Minibinder variants against a Halobacillus DUF4367 protein

The target is a DUF4367 domain-containing protein from Halobacillus.

Target sequence: MKKLLFIIALPMVLFGCNSQDGLQGFDSKELNQKLGDVSFQPKLPTELPFEVKQADFSQPPEVQQSVNTLNFDFYGEGKEHLSLLTVNGGEVSSTSEEEYQDVEIGSVSGAYFAHDSGDQTLRWKEEDIHYVLKFMGDQSETDVSKEDLIKTAEAFE

Starting binder: MEALYFKNKETKEIFPVYIPDEPETEPKYYRLGTRIVVTGLNAETGKVWVGDGKYPLIYELSIEEIREIAEEISYEEYISFLKQ

The two are predicted to dock like this:
Amino acid sequence: MKKLLFIIALPMVLFGCNSQDGLQGFDSKELNQKLGDVSFQPKLPTELPFEVKQADFSQPPEVQQSVNTLNFDFYGEGKEHLSLLTVNGGEVSSTSEEEYQDVEIGSVSGAYFAHDSGDQTLRWKEEDIHYVLKFMGDQSETDVSKEDLIKTAEAFE
Amino acid sequence: MEALYFKNKETKEIFPVYIPDEPETEPKYYRLGTRIVVTGLNAETGKVWVGDGKYPLIYELSIEEIREIAEEISYEEYISFLKQ
């Protein structure tokens, strides 16, 4: 009788509710070191809507004069996957404007879309760099809201 | 290296073709986000290795053969597709 009450009470006290709405901090030092050799320097997230266990950086083969895109992938242990595409300069041809919802990301205008698959896309432009942030929600143990993605984008540095 | 971008006429899938300046004896593989992209110019055949996707099939095609199955698109159209 008393042993079961102790077990139940201890877990509930240790997991306070104050962190449910917050993002998880992310240390981007290793990623920033890899960016030292690339042709442009995008902002990176300092917080994400899940605990990051692995972060990957990739770029296409070197073409012509410079690399114009950089890809980042953030993985959690609960099959969370956040994919970031960054593009240096150029025009953005929007062929799906009717599907995207206008949103505010701090002082910057962005666009949001929730796919039928459960994936979510948030895109914005800042200092001539285009950002496409996509949450792959179909197998994720974490629910990520539209507001969580916007807060994540606001935490880019 | 040169890059061309294509849209498959049948499936409508967008894919890049990366053509190095020098021929090679085997393809190279690059991870780009959730996708693997195949590159290379085959020294023995003069054709390019093409593949793009999570688990890409690898094809060896000339540029002329690629144009039979896909239409060439701009880099900006390719990038716009990646946002979807």
């Amino acid at each position: 009788m008393k042993k079961l009450l102790f077990i139940i009470a201890l877990p509930m006290v240790l997991f306070g509710c104050n962190s449910q709405d917050g993002l998880q901090g992310f240390d981007s030092k290793e990623l920033n070191q890899k960016l030292g050799d690339v042709s442009f320097q995008p902002k990176l997230p300092t917080e994400l809507p899940f605990e990051v266990k692995q972060a990957d950086f990739s770029q296409p083969p070197e073409v012509q004069q410079s690399v114009n895109t950089l890809n980042f992938d953030f993985y959690g242990e609960g099959k969370e996957h956040l994919s970031l595409l960054t593009v240096n300069g150029g025009e953005v041809s929007s062929t799906s404007e009717e599907e995207y919802q206008d949103v505010e990301i701090g002082s910057v205008s962005g666009a949001y879309f929730a796919h039928d698959s459960g994936d979510q896309t948030l895109r914005w432009k800042e200092e001539d760099i285009h950002y496409v942030l996509k949450f792959m929600g179909d197998q994720s143990e974490t629910d990520v809201s539209k507001e969580d993605l916007i807060k994540t984008a606001e935490a880019f540095e | 290296m040169e890059a061309l971008y294509f849209k498959n006429k049948e499936t409508k899938e967008i894919f890049p073709v990366y053509i190095p300046d020098e021929p090679e004896t085997e393809p190279k593989y690059y991870r780009l986000g959730t996708r693997i992209v195949v590159t290379g110019l085959n020294a023995e055949t003069g054709k390019v290795w093409v593949g793009d996707g999570k688990y890409p099939l690898i094809y060896e095609l000339s540029i002329e053969e690629i144009r039979e199955i896909a239409e060439e698109i701009s880099y900006e159209e390719y990038i716009s597709f990646l946002k979807q």

All structures and binding effects here come from computation, not measurement.

1. Q: Could G33→E with E76→K give the binder a tighter predicted hold on the target? A: No, a looser one. In the starting binder, loop residue G33 makes a backbone hydrogen bond to target S58, while E76 in helix 2 has no lasting contact. The variant cannot be placed reliably, so the cause is uncertain.

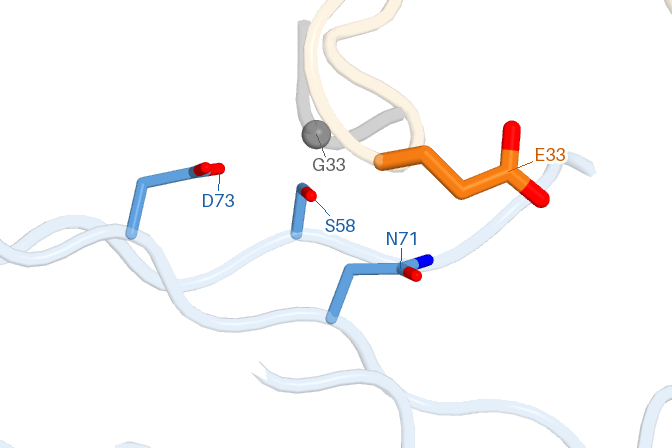
Binder G33→E, old residue gray and new orange, with target S58, N71 and D73 in blue. Throughout, dashed lines are the polar contacts of just the one model drawn; only those that persist from model to model count as bonds in the text.

2. Q: If we introduce T34→G and L82→W, should we expect the binder to improve? A: Yes, improvement is expected, and this becomes the running best. Binder loop position 34 trades contact with target H81 for a backbone hydrogen bond to S83, perhaps because glycine lets the loop settle closer. In helix 2, W82 meets target L85 more fully than leucine does, and binder S80 and Q84 gain hydrogen bonds to target S93 and S96. This comparison cannot apportion the credit.

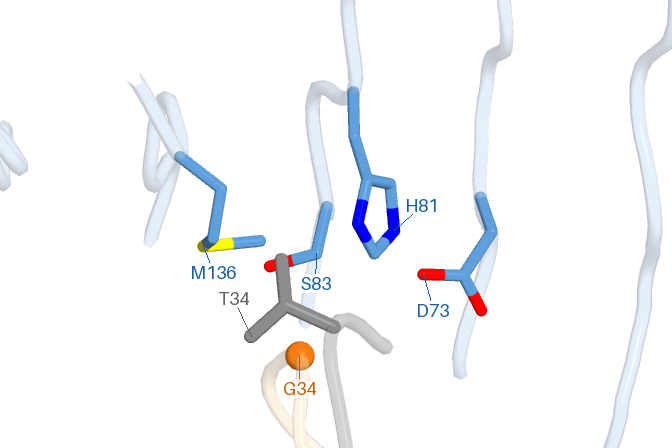
T34→G with target D73, H81, S83 and M136, the old binder laid onto the new pose.

3. Q: Would ordering Y30→W with G34→K give me a better binder than I have now? A: No, a far worse one is predicted. Binder Y30 in strand 3 rests against target P61, and G34 bonds to target S83. The variant has no dependable placement; either larger side chain might crowd this stretch.

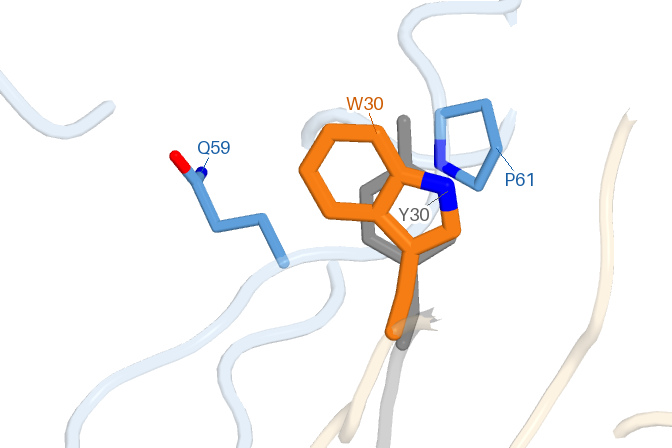
Y30→W laid onto the earlier pose, with target Q59 and P61.

4. Q: Is predicted binding worse or better with Y30→F and G33→E? A: Far worse. In the running best, Y30 touches target P61 and the G33 backbone bonds to target N71. Again, no convincing complex emerges. Phenylalanine only removes a hydroxyl, so suspicion falls on the glutamate shared with variant 1, though neither mutation is isolated.

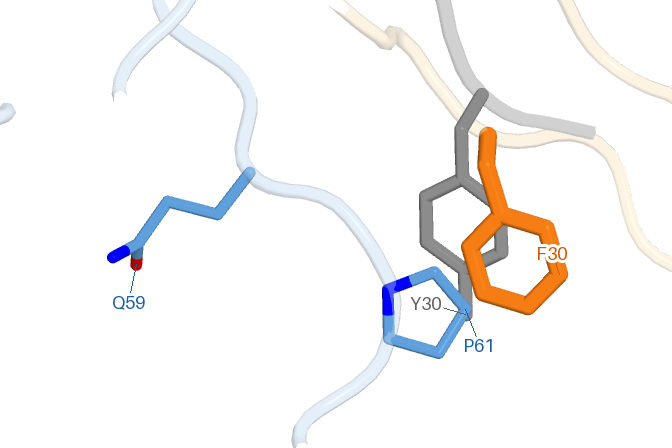
Y30→F laid onto the earlier pose, with target Q59 and P61.

5. Q: Tighter or looser modelled binding after K12→G and Y75→E? A: Looser. Binder position 12 in strand 2 loses a faint contact with target E97. In helix 2, Y75 lies against target Q65 and bonds to its backbone, whereas E75 bonds to target S66 and touches V67. Binder I79, S80 and Q84 also lose contacts, suggesting that the helix shifts.

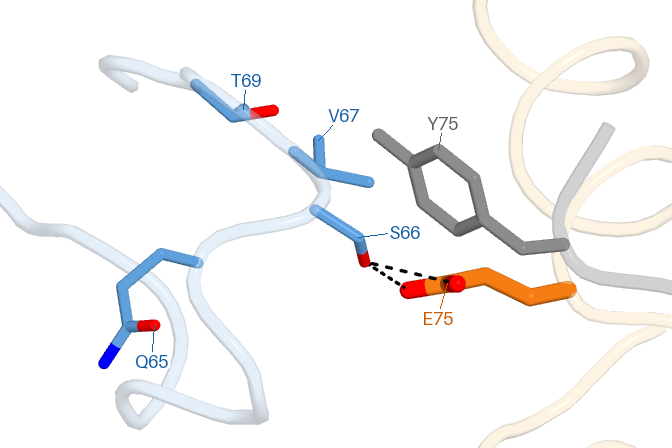
Y75→E with target Q65, S66, V67 and T69.

6. Q: Could F81→H with K83→I tighten the binder's hold? A: Yes, a tighter hold is predicted, and both are carried forward. In helix 2, H81 brushes target R123, where phenylalanine has no steady partner. Binder I83 keeps lysine's contacts with target V87 and H130 but gives up hydrogen bonds to the G89 and E91 backbone. Binder K54 also reaches target M136. Isoleucine may suit the partly nonpolar patch, but either mutation could be responsible.

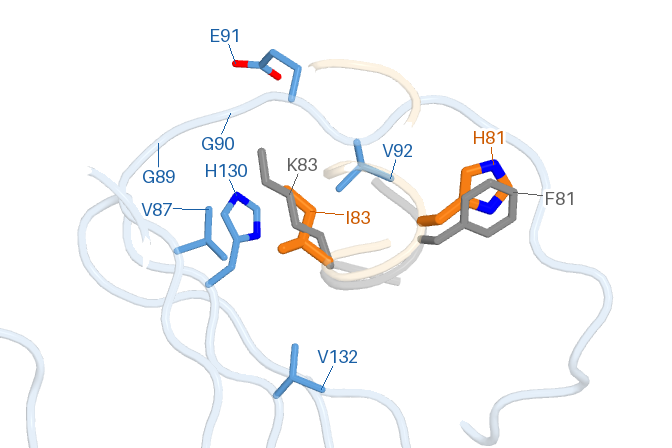
K83→I and F81→H with target residues including V87, E91, V92 and H130.

7. Q: If we introduce W82→L, restoring the starting residue, should we expect improvement? A: Yes, improvement is expected, and leucine joins the running best. It only grazes target L85 and V132, but binder R31 gains contact with target D73, and binder S80 and I83 engage target E91. The smaller side chain may let its neighbours seat better. This also suggests that T34→G drives the gain in variant 2.

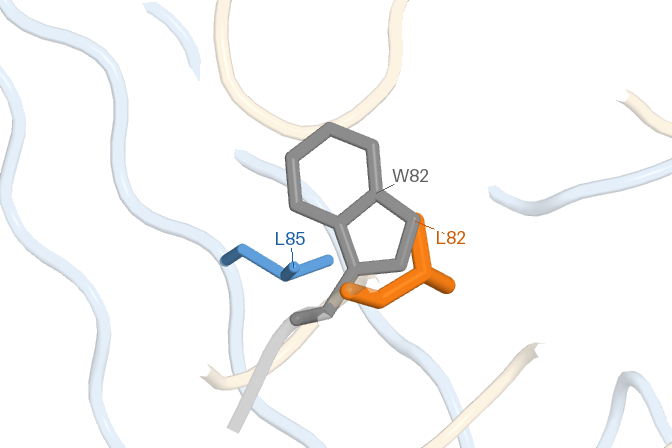
W82→L with target L85.

8. Q: Would ordering Y18→F with R31→Y give me a better binder? A: No, a worse one is predicted. Binder position 18 in strand 2 touches target P61 with either ring. In strand 3, Y31 keeps the backbone bond to target N71 but loses arginine's bonds to target S58 and Y75 and its contact with D73. Those losses seem the likelier cause, since a long, positive side chain suits the neighbourhood of an aspartate.

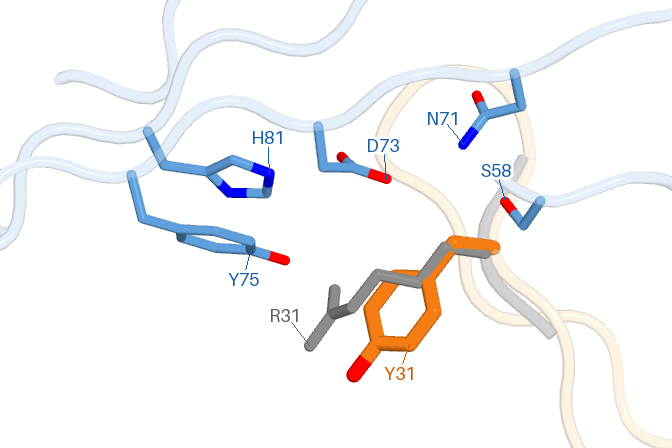
R31→Y with target S58, N71, D73, Y75 and H81.

9. Q: Is computed binding worse or better with Y30→R? A: Worse. The binder's tyrosine covers target P60 and P61, while arginine reaches only P61. Binder R31 loses its backbone bonds to target S58 and N71, and new contacts from binder L32, G33 and Y75 apparently fail to compensate. An aromatic ring stacked against proline may help align the strand.

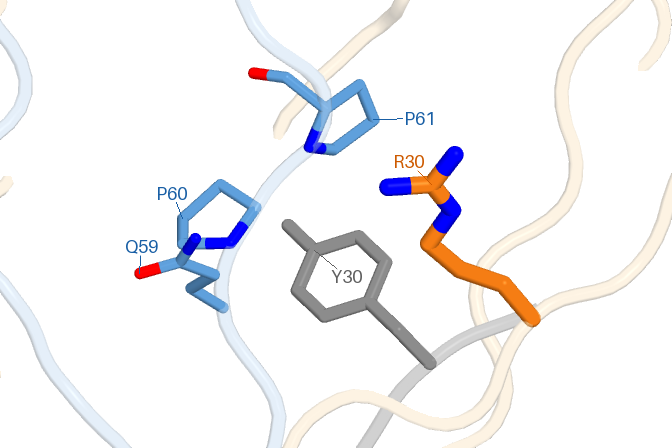
Y30→R with target Q59, P60 and P61.

10. Q: Tighter or looser predicted binding after G33→H and K54→E? A: Far looser. Binder H33 loses glycine's backbone bond to target K134 and leans on V132 and L85, seemingly displacing binder L32. In another binder loop, K54 forms salt bridges with target D119 and D138 and touches M136; E54 keeps none of this, plausibly because like charges repel.

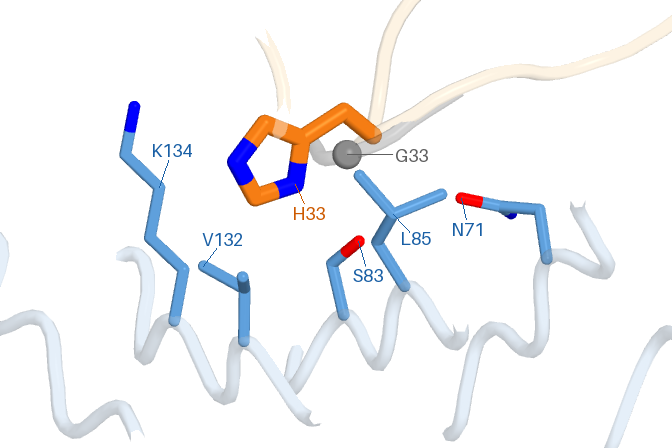
G33→H with target N71, S83, L85, V132 and K134.

11. Q: Could R31→T with S80→H give a tighter hold? A: No, the predicted hold is much looser. Binder T31 keeps the backbone bonds and adds hydrogen bonds to target N71 and D73, but loses target Y75. In helix 2, H80 retains serine's bonds and adds contact along target E91 to S93. Binder L32 leaves target P60. These contacts do not readily explain so large a decline.

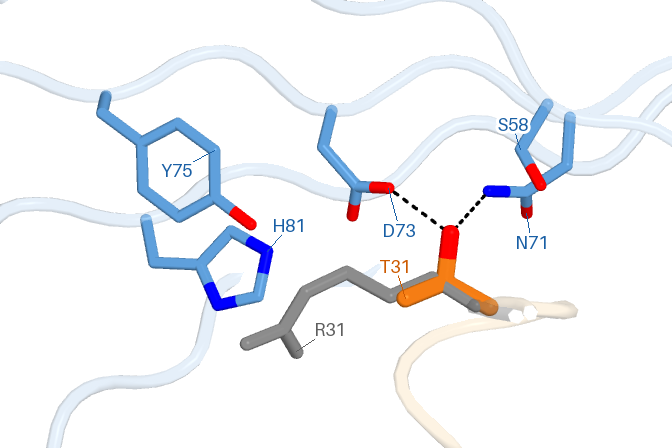
R31→T with target S58, N71, D73, Y75 and H81.

12. Q: If we introduce G33→H and T39→E, should we expect improvement? A: No, expect a steep decline. Binder position 39 in strand 4 loses only a glancing contact with target P61. Binder H33 again gives up target K134 and occupies L85 and V132, while binder L32 and K54 lose target L85 and M136, respectively. The resemblance to variant 10 points toward bulk at position 33.

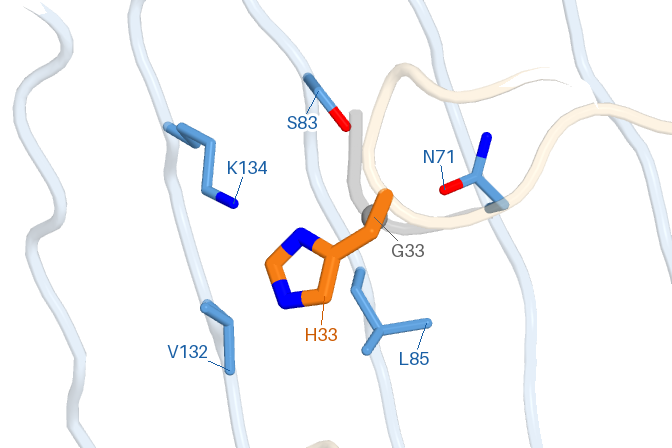
G33→H with target N71, S83, L85, V132 and K134.

13. Q: Would ordering Y5→Q with I79→K give me a better binder? A: No, a much worse one is predicted. Binder Y5 in strand 1 skims target V63 and Q65, and I79 in helix 2 sits against target V87. Putting a charge against that valine could be costly, but the variant's position is too uncertain to tell.

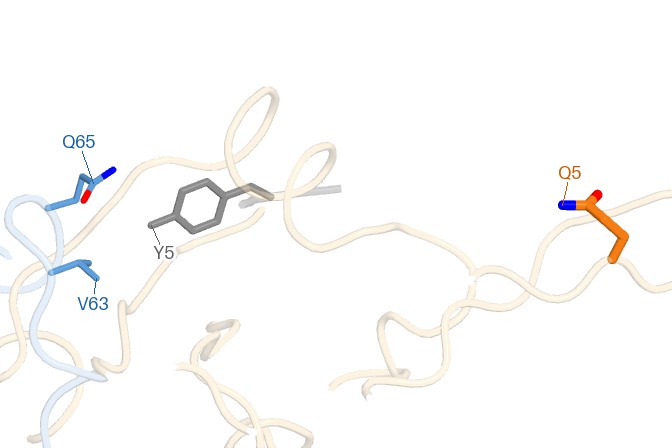
Y5→Q laid onto the earlier pose, with target V63 and Q65.

14. Q: Is modelled binding worse or better with E2→F and L32→E? A: Worse. Binder position 2 in strand 1 stays at the fringe of target V63. In strand 3, E32 exchanges leucine's nonpolar contacts with target P60 and L85 for a hydrogen bond to T69 and contact with N71. Binder I83 also loses target E91. The polar contacts probably cannot repay the lost hydrophobic packing.

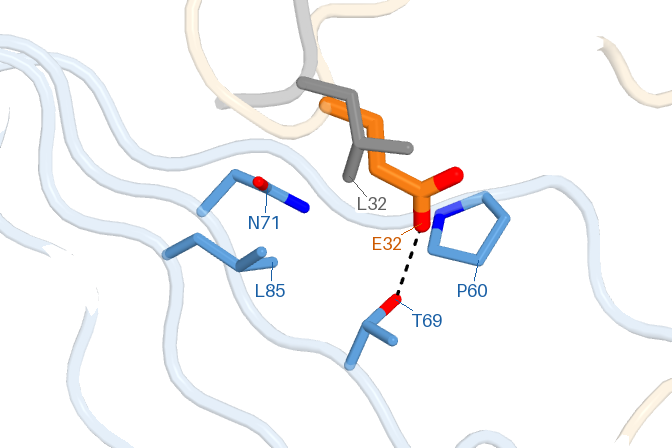
L32→E with target P60, T69, N71 and L85.

15. Q: Tighter or looser computed binding after Y18→V and K54→H? A: Much looser. Binder V18 still touches target P61, but H54, shorter than lysine and mostly neutral, loses target D119, D138 and M136. Binder R31 and L32 shed contacts too. The missing salt bridges are a plausible cause, as in variant 10, though valine may contribute.

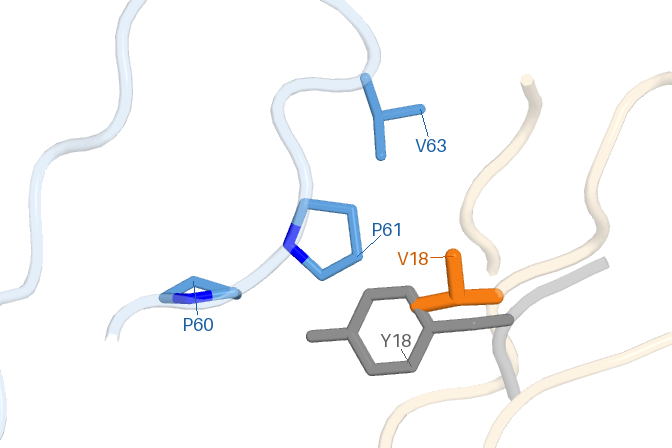
Y18→V with target P60, P61 and V63.

The best design overall is variant 7, which carries T34→G, F81→H and K83→I. It is predicted to bind far better than the start, with a confidently modelled interface.

Final binder: MEALYFKNKETKEIFPVYIPDEPETEPKYYRLGGRIVVTGLNAETGKVWVGDGKYPLIYELSIEEIREIAEEISYEEYISHLIQ

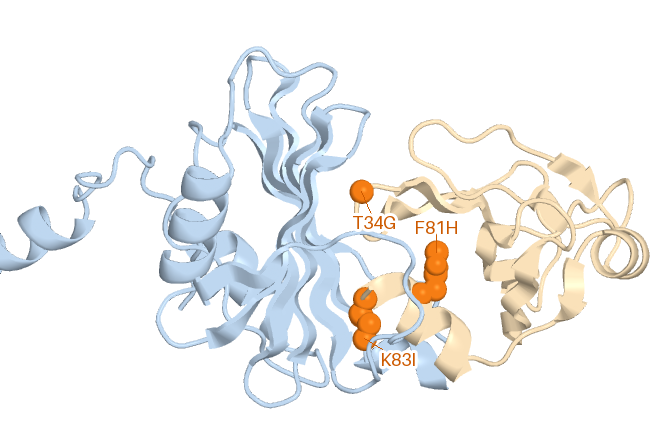
The final complex, target pale blue and binder pale orange, with side chains that differ from the start as orange spheres.

What does this target want? The predictions favor a binder whose residues 30 to 34 lie close enough for backbone bonds to target S58, N71, S83 and K134. That segment does best with tyrosine at 30 against the target's prolines, arginine at 31 beside target D73 and Y75, leucine at 32 against target P60 and L85, and glycines at 33 and 34. They also favor lysine at binder position 54, facing the target's aspartates. Along binder helix 2, they prefer Y75 against target Q65, nonpolar I79 and I83 against target V87, a small polar S80, and leucine over tryptophan at 82.

The predictions argue against bulk at binder positions 33 and 34, charge at 30, 32, 75 or 79, and replacing R31 or K54. Only Y30→R and W82→L are tested alone, so the other preferences are inferred from paired mutations.